The binder covers a surface made of several β-strands and their adjoining loops on the sulfur carrier subunit of molybdopterin synthase from Burkholderia. Threonines and tyrosines make up much of the strand surface, while the loops carry a mixture of charged and neutral residues.

The target sequence is: MTITVQIPTIMRSLTRDQKYVETDGQTVIEAIAHLERTYPGLQRRLVQSGQLHRFVNIYVNDDDIRFNGGLSARLRDGDTITILPAVAGG

The binder is a 120-residue nanobody (VHH), which starts as: QGQLVESGGGLVQPGGSLRLSCADAGSDFSISPMGWYRQAPGKERELVARIYDDGSLVYADFVKGRFTISRDNAKSTLYLQMNSLKPEDTAMYYCAKLVLSPAGRARNYWGQGTRVTVSA

This is the structural model for those sequences.
């Protein structure tokens, strides 16, 4: 299973300056955990107390995961995860 | 939405060369990052190389200088020149295009793949 993850500029120092990285996993939280093994520090920027961090939006393809199962959102082979900073006060 | 069509795969002896092509019928070729991936039997699909819209490149460690990714925007075609092929390079090779929506969300579009077999 191949999942491509788009890394926002503010987090790229954690991914060796890569805009896109590869991972695997059946759910968003699993994919984040697998990425953490390769790029330590990502998970604490994305997950707080078992929930998606309030300053971060995550999309699977075009779908905001907050409306599609949150961190338990299912992934299929070839899906793309987009990580974007949330707008403050937004 | 365009379709990605890979070609150039085949059977080759160890040490040989192949050039893979990926034709893109879509209108957004020059602005999309593109890449080659491969999947060997029983293995997960893995990135081989990626080229970004600014021309910067990423190669997987196993490439070790043997492969070169390039693209021709006038022909809307992505290439992978594969030299010094080894039996472990045997796999289905896929072209992928990362399309970024105006809202900044990325989506992969995948070709159907072209088979590369490296054996005596």
């Amino acid at each position: 299973m191949t999942i491509t993850v788009q890394i926002p500029t503010i987090m790229r120092s954690l991914t060796r300056d890569q805009k896109y990285v590869e991972t695997d996993g059946q759910t968003v939280i699993e994919a984040i955990a697998h990425l953490e093994r390769t790029y330590p520090g990502l998970q604490r920027r994305l997950v707080q107390s078992g929930q998606l961090h309030r300053f971060v939006n995550i999309y699977v393809n075009d779908d905001d995961i907050r409306f599609n199962g949150g961190l338990s959102a299912r992934l299929r082979d070839g899906d793309t995860i987009t990580i974007l900073p949330a707008v403050a006060g937004g | 939405q365009g379709q990605l069509v890979e070609s150039g795969g085949g059977l080759v002896q160890p040490g040989g060369s192949l050039r893979l092509s990926c034709a893109d019928a879509g209108s957004d070729f020059s602005i999309s990052p593109m890449g080659w991936y491969r999947q060997a039997p029983g293995k997960e699909r893995e990135l081989v190389a990626r080229i970004y819209d600014d021309g910067s490149l990423v190669y997987a460690d196993f490439v070790k200088g043997r492969f070169t990714i390039s693209r021709d925007n006038a022909k809307s075609t992505l290439y992978l020149q594969m030299n010094s092929l080894k039996p472990e390079d045997t796999a289905m090779y896929y072209c992928a295009k990362l399309v970024l929506s105006p809202a900044g969300r990325a989506r992969n579009y995948w070709g159907q793949g072209t088979r590369v077999t490296v054996s005596a």

Numbering runs sequentially along each chain and follows no antibody scheme. On the target, the site takes in T4, Q6, Y20, E22, Y59, T80, T82 and L84 in strands, and T2, K19, N61, D62, R76, D77 and G78 in loops. All structures and outcomes here are computed predictions, with no experiment to confirm them. Each candidate is made from the parent sequence, the best design up to that point, and is compared with it.

The first candidate combines P33L in CDR1 with R105Y in CDR3, and the pair is predicted to weaken binding. A rigid proline gives way to a more flexible leucine, and a positive charge to an aromatic ring. Neither this candidate nor the starting design can be placed reliably on the target, so contacts cannot explain the difference. The starting design remains the parent sequence.

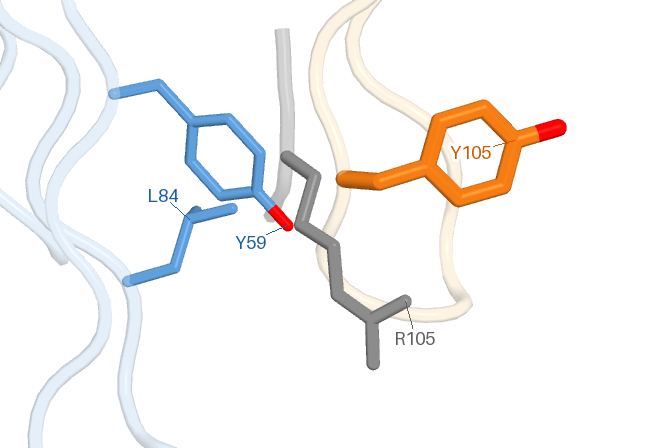
R105Y near target Y59 and L84, with the old binder laid onto the new pose, the old side chain in gray, the new one in orange and target residues in blue. Only one of the repeated predictions is pictured each time, with dashes for its possible hydrogen bonds; the discussion ignores those that don't recur across predictions.

Pairing R105Y with L100E, also in CDR3, is predicted to strengthen binding. The nanobody now has a defined pose, in which E100 forms a salt bridge with target K19 and Y105 lies against target Y59, D62 and T82. A carboxylate complements lysine as leucine cannot, and a ring offers a broad face for packing. Either may contribute, and both substitutions are carried forward.

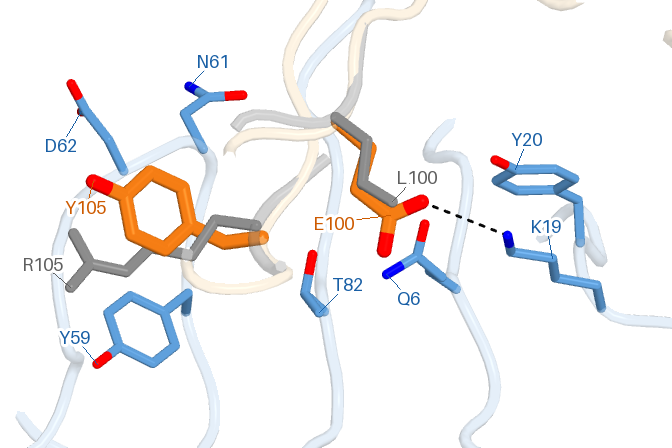
R105Y and L100E with target K19, Y59, D62, T82 and nearby residues.

P33W, in CDR1, is computed to be unfavorable. In the parent sequence the proline rests against target Y20, a common pairing of a compact ring with an aromatic face. With tryptophan the binder's placement becomes uncertain, perhaps because the indole is too large or the loop needs proline's stiffness. P33 stays.

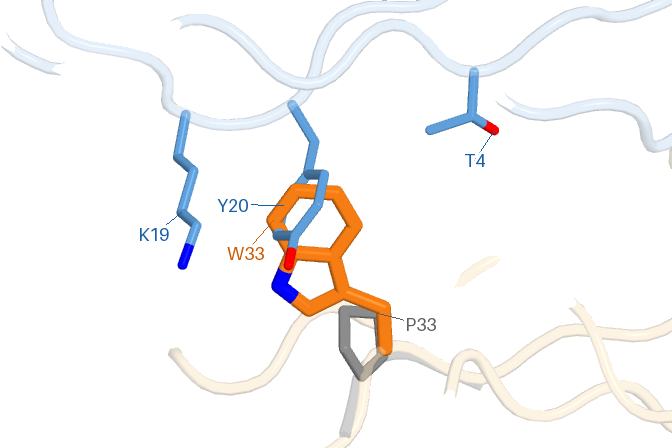
P33W laid onto the parent's pose, beside target T4, K19 and Y20.

In CDR2, V58T is predicted to strengthen binding greatly. Valine makes no consistent contact, whereas threonine touches target E22 and hydrogen-bonds to it. The two side chains are nearly the same shape, which points to the hydroxyl as the cause. Nearby, Y52 gains a hydrogen bond to target T4 and packing against target E22, and D53 meets target Y20, although R107 loses its salt bridge to target D62. T58 joins the parent sequence.

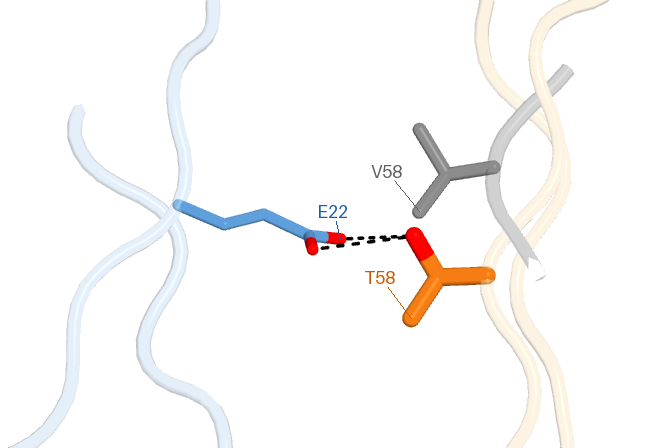
V58T beside target E22.

The CDR3 substitution G104I is computed to be strongly unfavorable. Glycine hydrogen-bonds through its backbone to target Q6, while the isoleucine candidate has no dependable pose. Having no side chain, glycine probably allows a close approach or a backbone conformation that isoleucine cannot match, and it is retained.

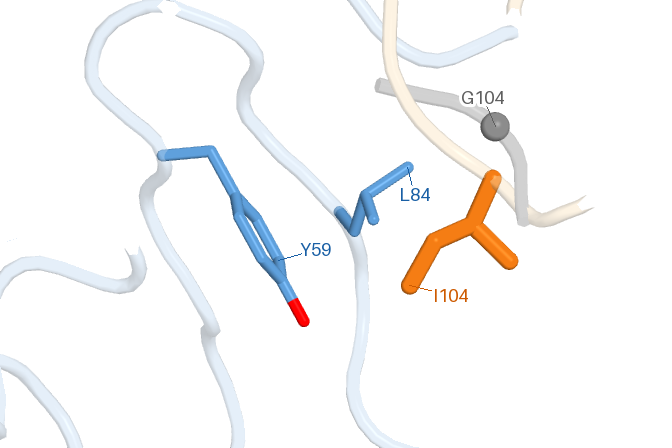
G104I with target Y59 and L84.

Together, Y52T in CDR2 and G104Q are predicted to weaken binding sharply. The parent's Y52 hydrogen-bonds to target T4 and E22, and its ring lies against both of them and target Y20. Threonine is probably too short to span these partners, and glutamine adds bulk where there was none. No reliable pose remains to show which matters more, and neither is kept.

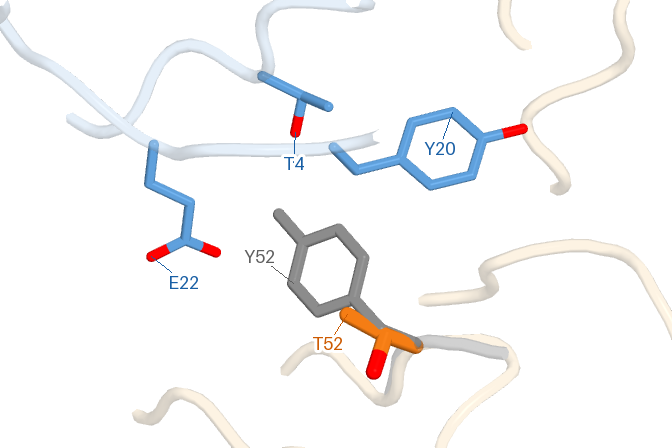
Y52T superimposed on the parent's pose, with target T4, Y20 and E22.

A candidate carrying P33I and Y105H is computed to be highly unfavorable. I33 still touches target Y20. The smaller ring of H105 stays against target Y59 and D62, adding a hydrogen bond to the latter, but no longer reaches target T82. CDR3 gains other contacts, including the salt bridge from R107 to target D62, while Y52 and D53 leave target Y20 and Y52 loses its bond to target T4. The losses appear to outweigh the gains, and the pair is dropped.

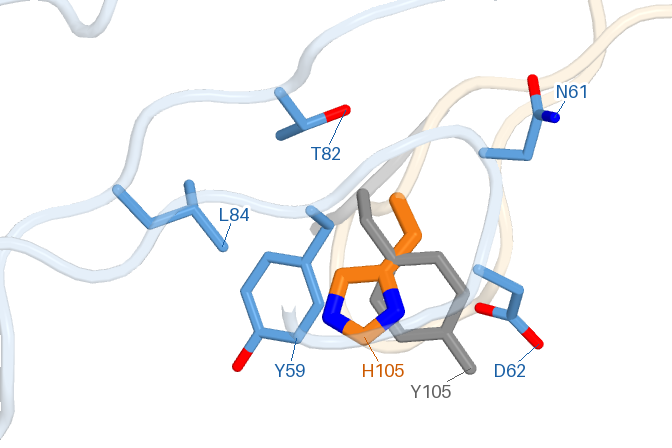
Y105H among target Y59, N61, D62, T82 and L84.

Combining P33E with A106L in CDR3 is predicted to weaken binding greatly. In the parent sequence, P33 meets target Y20 and the backbone of A106 hydrogen-bonds to target T82, but this candidate cannot be positioned with confidence. A charge against the aromatic ring, added bulk beside a backbone bond, or both could be responsible. The parent sequence stands.

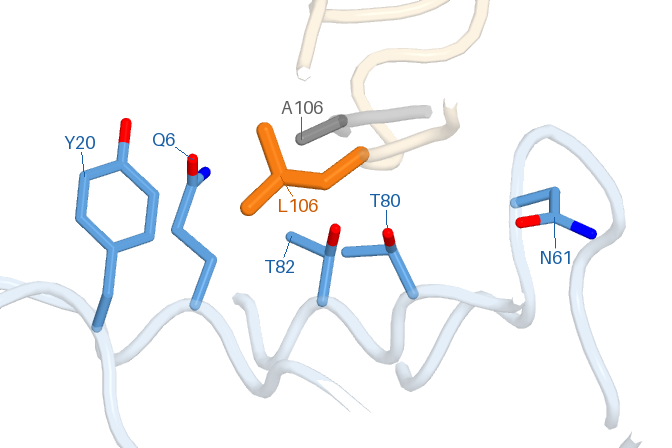
A106L laid onto the parent's pose, near target Q6, Y20, N61, T80 and T82.

T58R with the CDR3 substitution N108Q is computed to be unfavorable. Arginine gives up threonine's hold on target E22 and only grazes target Q18, so an opposite charge does not guarantee a salt bridge. Q108 makes a backbone hydrogen bond to target T80, where asparagine only brushes target G78 and T80. In the framework, Y37 moves from target G78 to target T2, T4 and E22, and L47 leaves target T2; P33 also loses target Y20. Both substitutions are set aside.

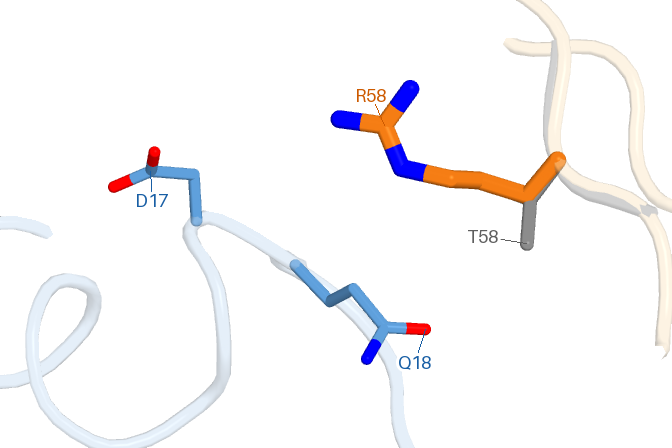
T58R near target D17 and Q18, with the old binder laid onto the new pose.

On its own, Y52H is predicted to weaken binding substantially. Histidine keeps the hydrogen bond and packing with target E22 but loses target T4 and Y20, and T58 no longer packs against target E22. Tyrosine, which is retained, seems to have the length needed to engage all three partners at once.

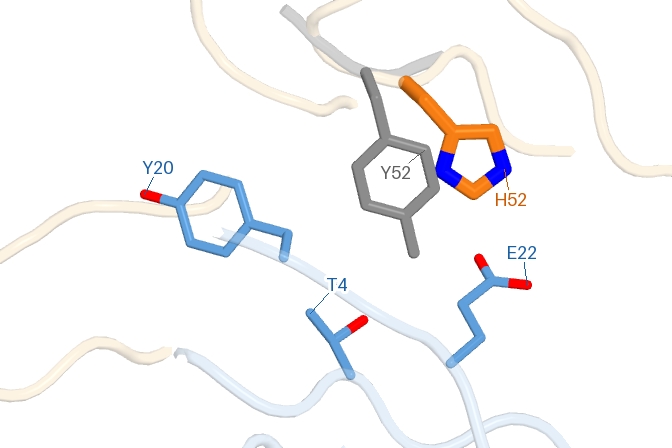
Y52H with target T4, Y20 and E22.

Two CDR3 substitutions, Y105F and R107Y, are together computed to be favorable. F105 keeps the packing against target Y59, D62 and T82 and adds target N61, suggesting that the ring serves without its hydroxyl. Y107 rests on target N61 alone, where arginine also touches target D62. Their separate contributions are unknown, and both enter the parent sequence.

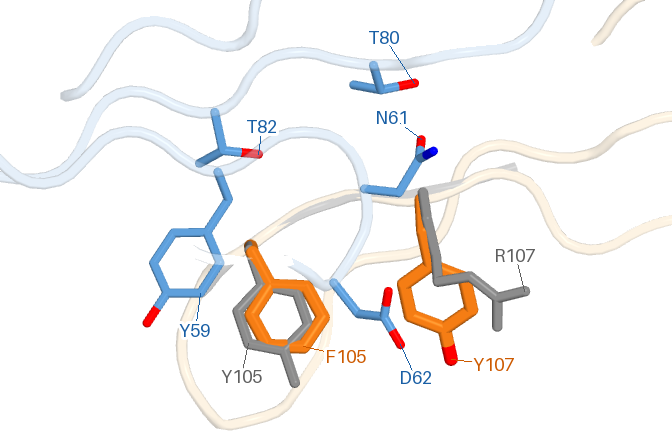
Y105F and R107Y with target Y59, N61, D62, T80 and T82.

Making Y107R along with N108Q is predicted to weaken binding severely. R107 stays against target N61 and adds a salt bridge to target D62. Q108 trades asparagine's hydrogen bond to the backbone of target G78 for bonds to target T4 and T80. The contacts of Y37, L47 and P33 change just as in the earlier N108Q candidate, which suggests that the longer amide shifts the binder at a cost the new polar contacts do not repay. Neither change is adopted.

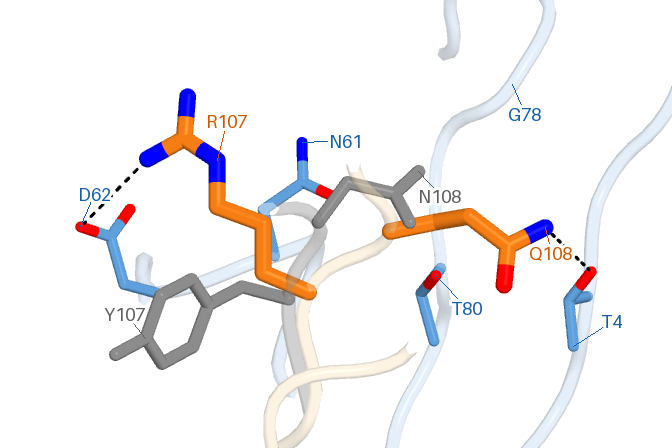
Y107R and N108Q with target T4, N61, D62, G78 and T80.

Back in CDR2, T58Y is computed to be very unfavorable. Tyrosine touches target E22 without the hydrogen bond, presumably because its hydroxyl sits too far out. R50 gains a salt bridge to target E22, but Y52 loses target T4. In the framework, L47 loses its backbone bond to target D77, and E44 comes up against that same acidic residue, a likely repulsion. T58 is kept.

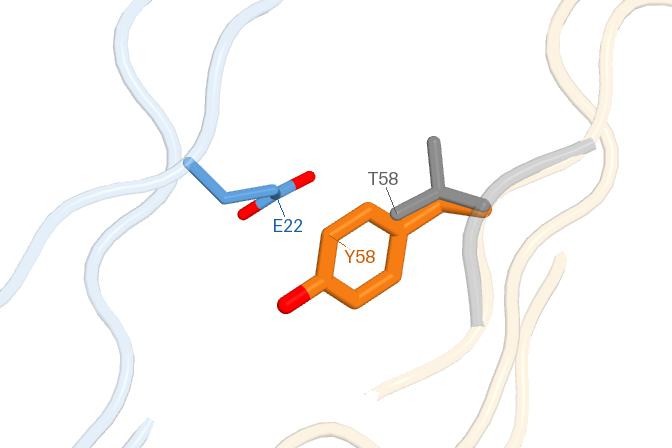
T58Y beside target E22, with the old binder laid onto the new pose.

Y52F and E100R are jointly predicted to weaken binding by a wide margin. Phenylalanine lacks the hydroxyl that can bond to target T4 and E22, and arginine puts a positive charge at the position that pairs with target K19. Either could do harm, but the candidate has no trustworthy pose in which to check, and it is discarded.

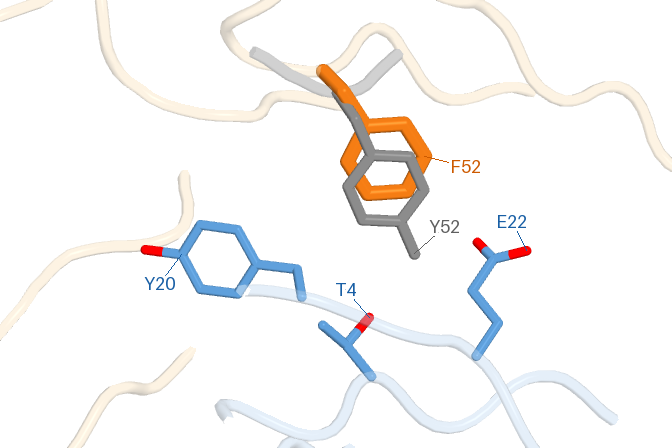
Y52F near target T4, Y20 and E22.

The single substitution R50S, in CDR2, is computed to be strongly unfavorable. Arginine hydrogen-bonds to target T4, and with serine the binder's position is no longer well defined. Serine probably cannot reach that far, although one lost bond may not account for so large an effect. R50 remains.

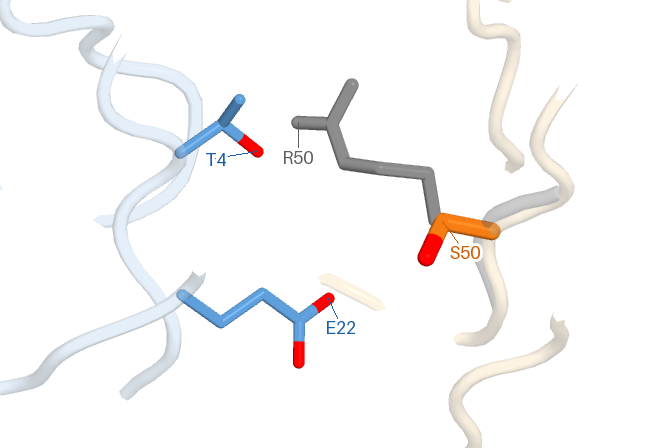
R50S superimposed on the parent's pose, with target T4 and E22.

Introducing Y52L and F105R is predicted to weaken binding. Of tyrosine's contacts, leucine keeps only the packing against target E22, while T58 loses its own packing there. R105 forms hydrogen bonds to target Y59 and D62 and a salt bridge with the latter, but gives up target N61 and T82. Framework R45 also nears the like charge of target R76. The contacts do not clearly explain why the penalty is milder than for Y52H, and the parent sequence is unchanged.

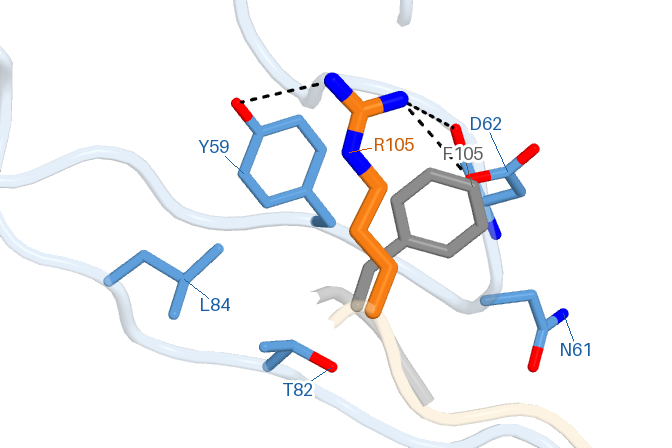
F105R among target Y59, N61, D62, T82 and L84.

Within CDR3, L98F plus F105W is computed to be highly unfavorable. The parent's L98 sits against target Y20 and T80, and F105 fits the patch around target Y59. Enlarging both leaves no convincing pose, possibly because one or both sites lack room. Neither substitution is carried forward.

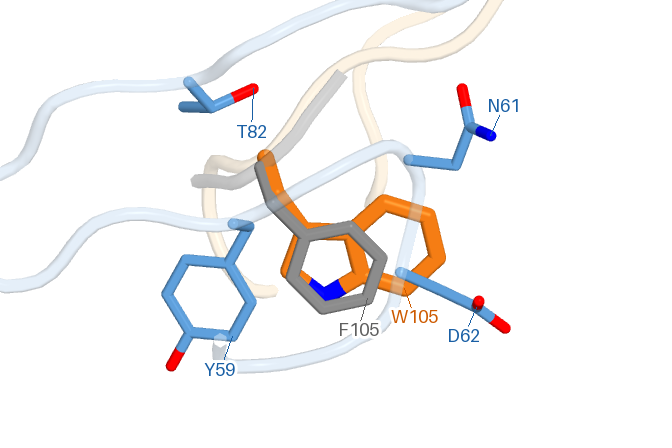
F105W with target Y59, N61, D62 and T82.

When F105R accompanies A106L, the pair is predicted to weaken binding greatly. Arginine again forms a salt bridge with target D62 while losing target N61 and T82. L106 keeps the backbone bond to target T82, adds one to target T80, and packs against target Q6, Y20 and T80. Meanwhile D53 and L98 lose target Y20, and R50 loses its bond to target T4. The new contacts may displace more useful ones, and the candidate is not kept.

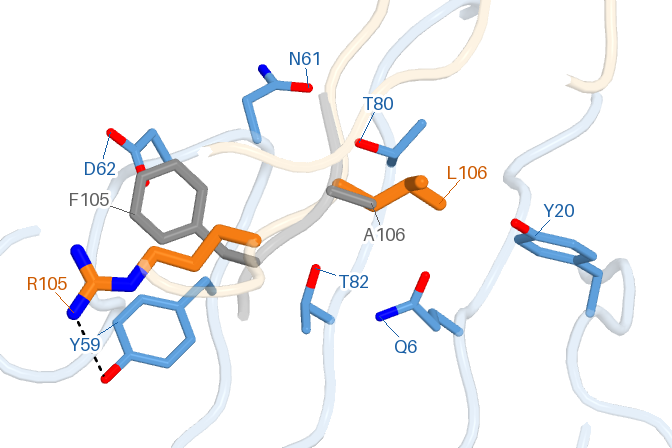
F105R and A106L with target Q6, Y20, Y59, N61, D62, T80 and T82.

G104V is computed to be very unfavorable. The parent's pose, with its backbone hydrogen bond from G104 to target Q6, gives way to an uncertain one. Valine is smaller than isoleucine or glutamine yet has the same result, supporting the inference that this position needs glycine's compactness or backbone freedom.

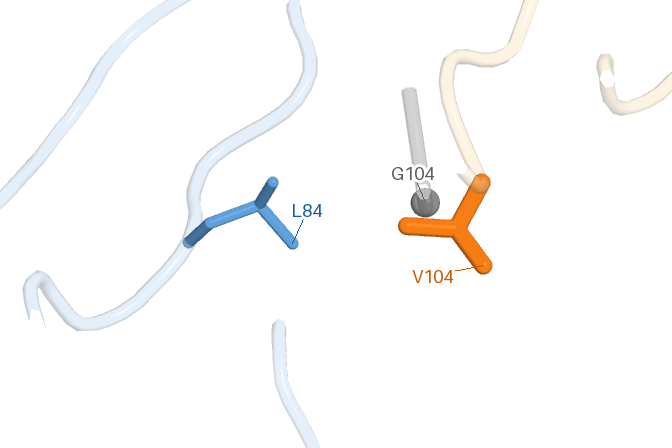
G104V beside target L84.

The best design overall is the parent sequence established by Y105F and R107Y. It differs from the start by V58T, L100E, R105F and R107Y, which together are predicted to strengthen binding greatly, and its interface is modelled with confidence.

Its sequence is: QGQLVESGGGLVQPGGSLRLSCADAGSDFSISPMGWYRQAPGKERELVARIYDDGSLTYADFVKGRFTISRDNAKSTLYLQMNSLKPEDTAMYYCAKLVESPAGFAYNYWGQGTRVTVSA

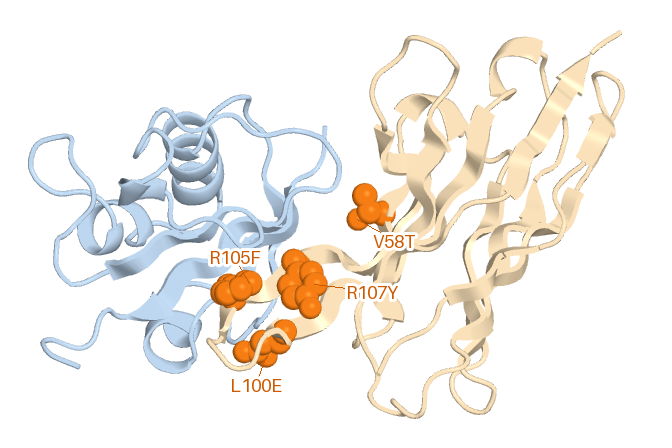
The whole final complex, with the target in pale blue, the binder in pale orange and the side chains that differ from the start as orange spheres.

The predictions favor a binder that holds two patches of this target at once. Around target T4, Y20 and E22, they favor proline at binder position 33 for packing, a long hydrogen-bond donor in R50, a tyrosine at 52 that spans all three residues, and a short hydroxyl-bearing side chain in T58. Around target Y59, N61, D62 and T82, they favor a six-membered aromatic ring at binder position 105, best as phenylalanine accompanied by Y107. The rest of CDR3 supplies an acidic E100 facing target K19, packing from L98, backbone hydrogen bonds from the small G104 and A106, and a bond from N108 to target G78. Framework Y37, R45, L47 and W110 complete the interface at target T2, D77 and G78.

The predictions argue against adding a side chain at binder position 104, shortening 50 or 52, or placing a large residue at 33 or 58. With less certainty, because the substitutions come in pairs, they also disfavor added bulk at 98, 106 or 108 and positive charge at 100, 105 or 107. On this surface, an extra salt bridge or hydrogen bond is not expected to pay if it costs the binder its contacts with target T4 and Y20.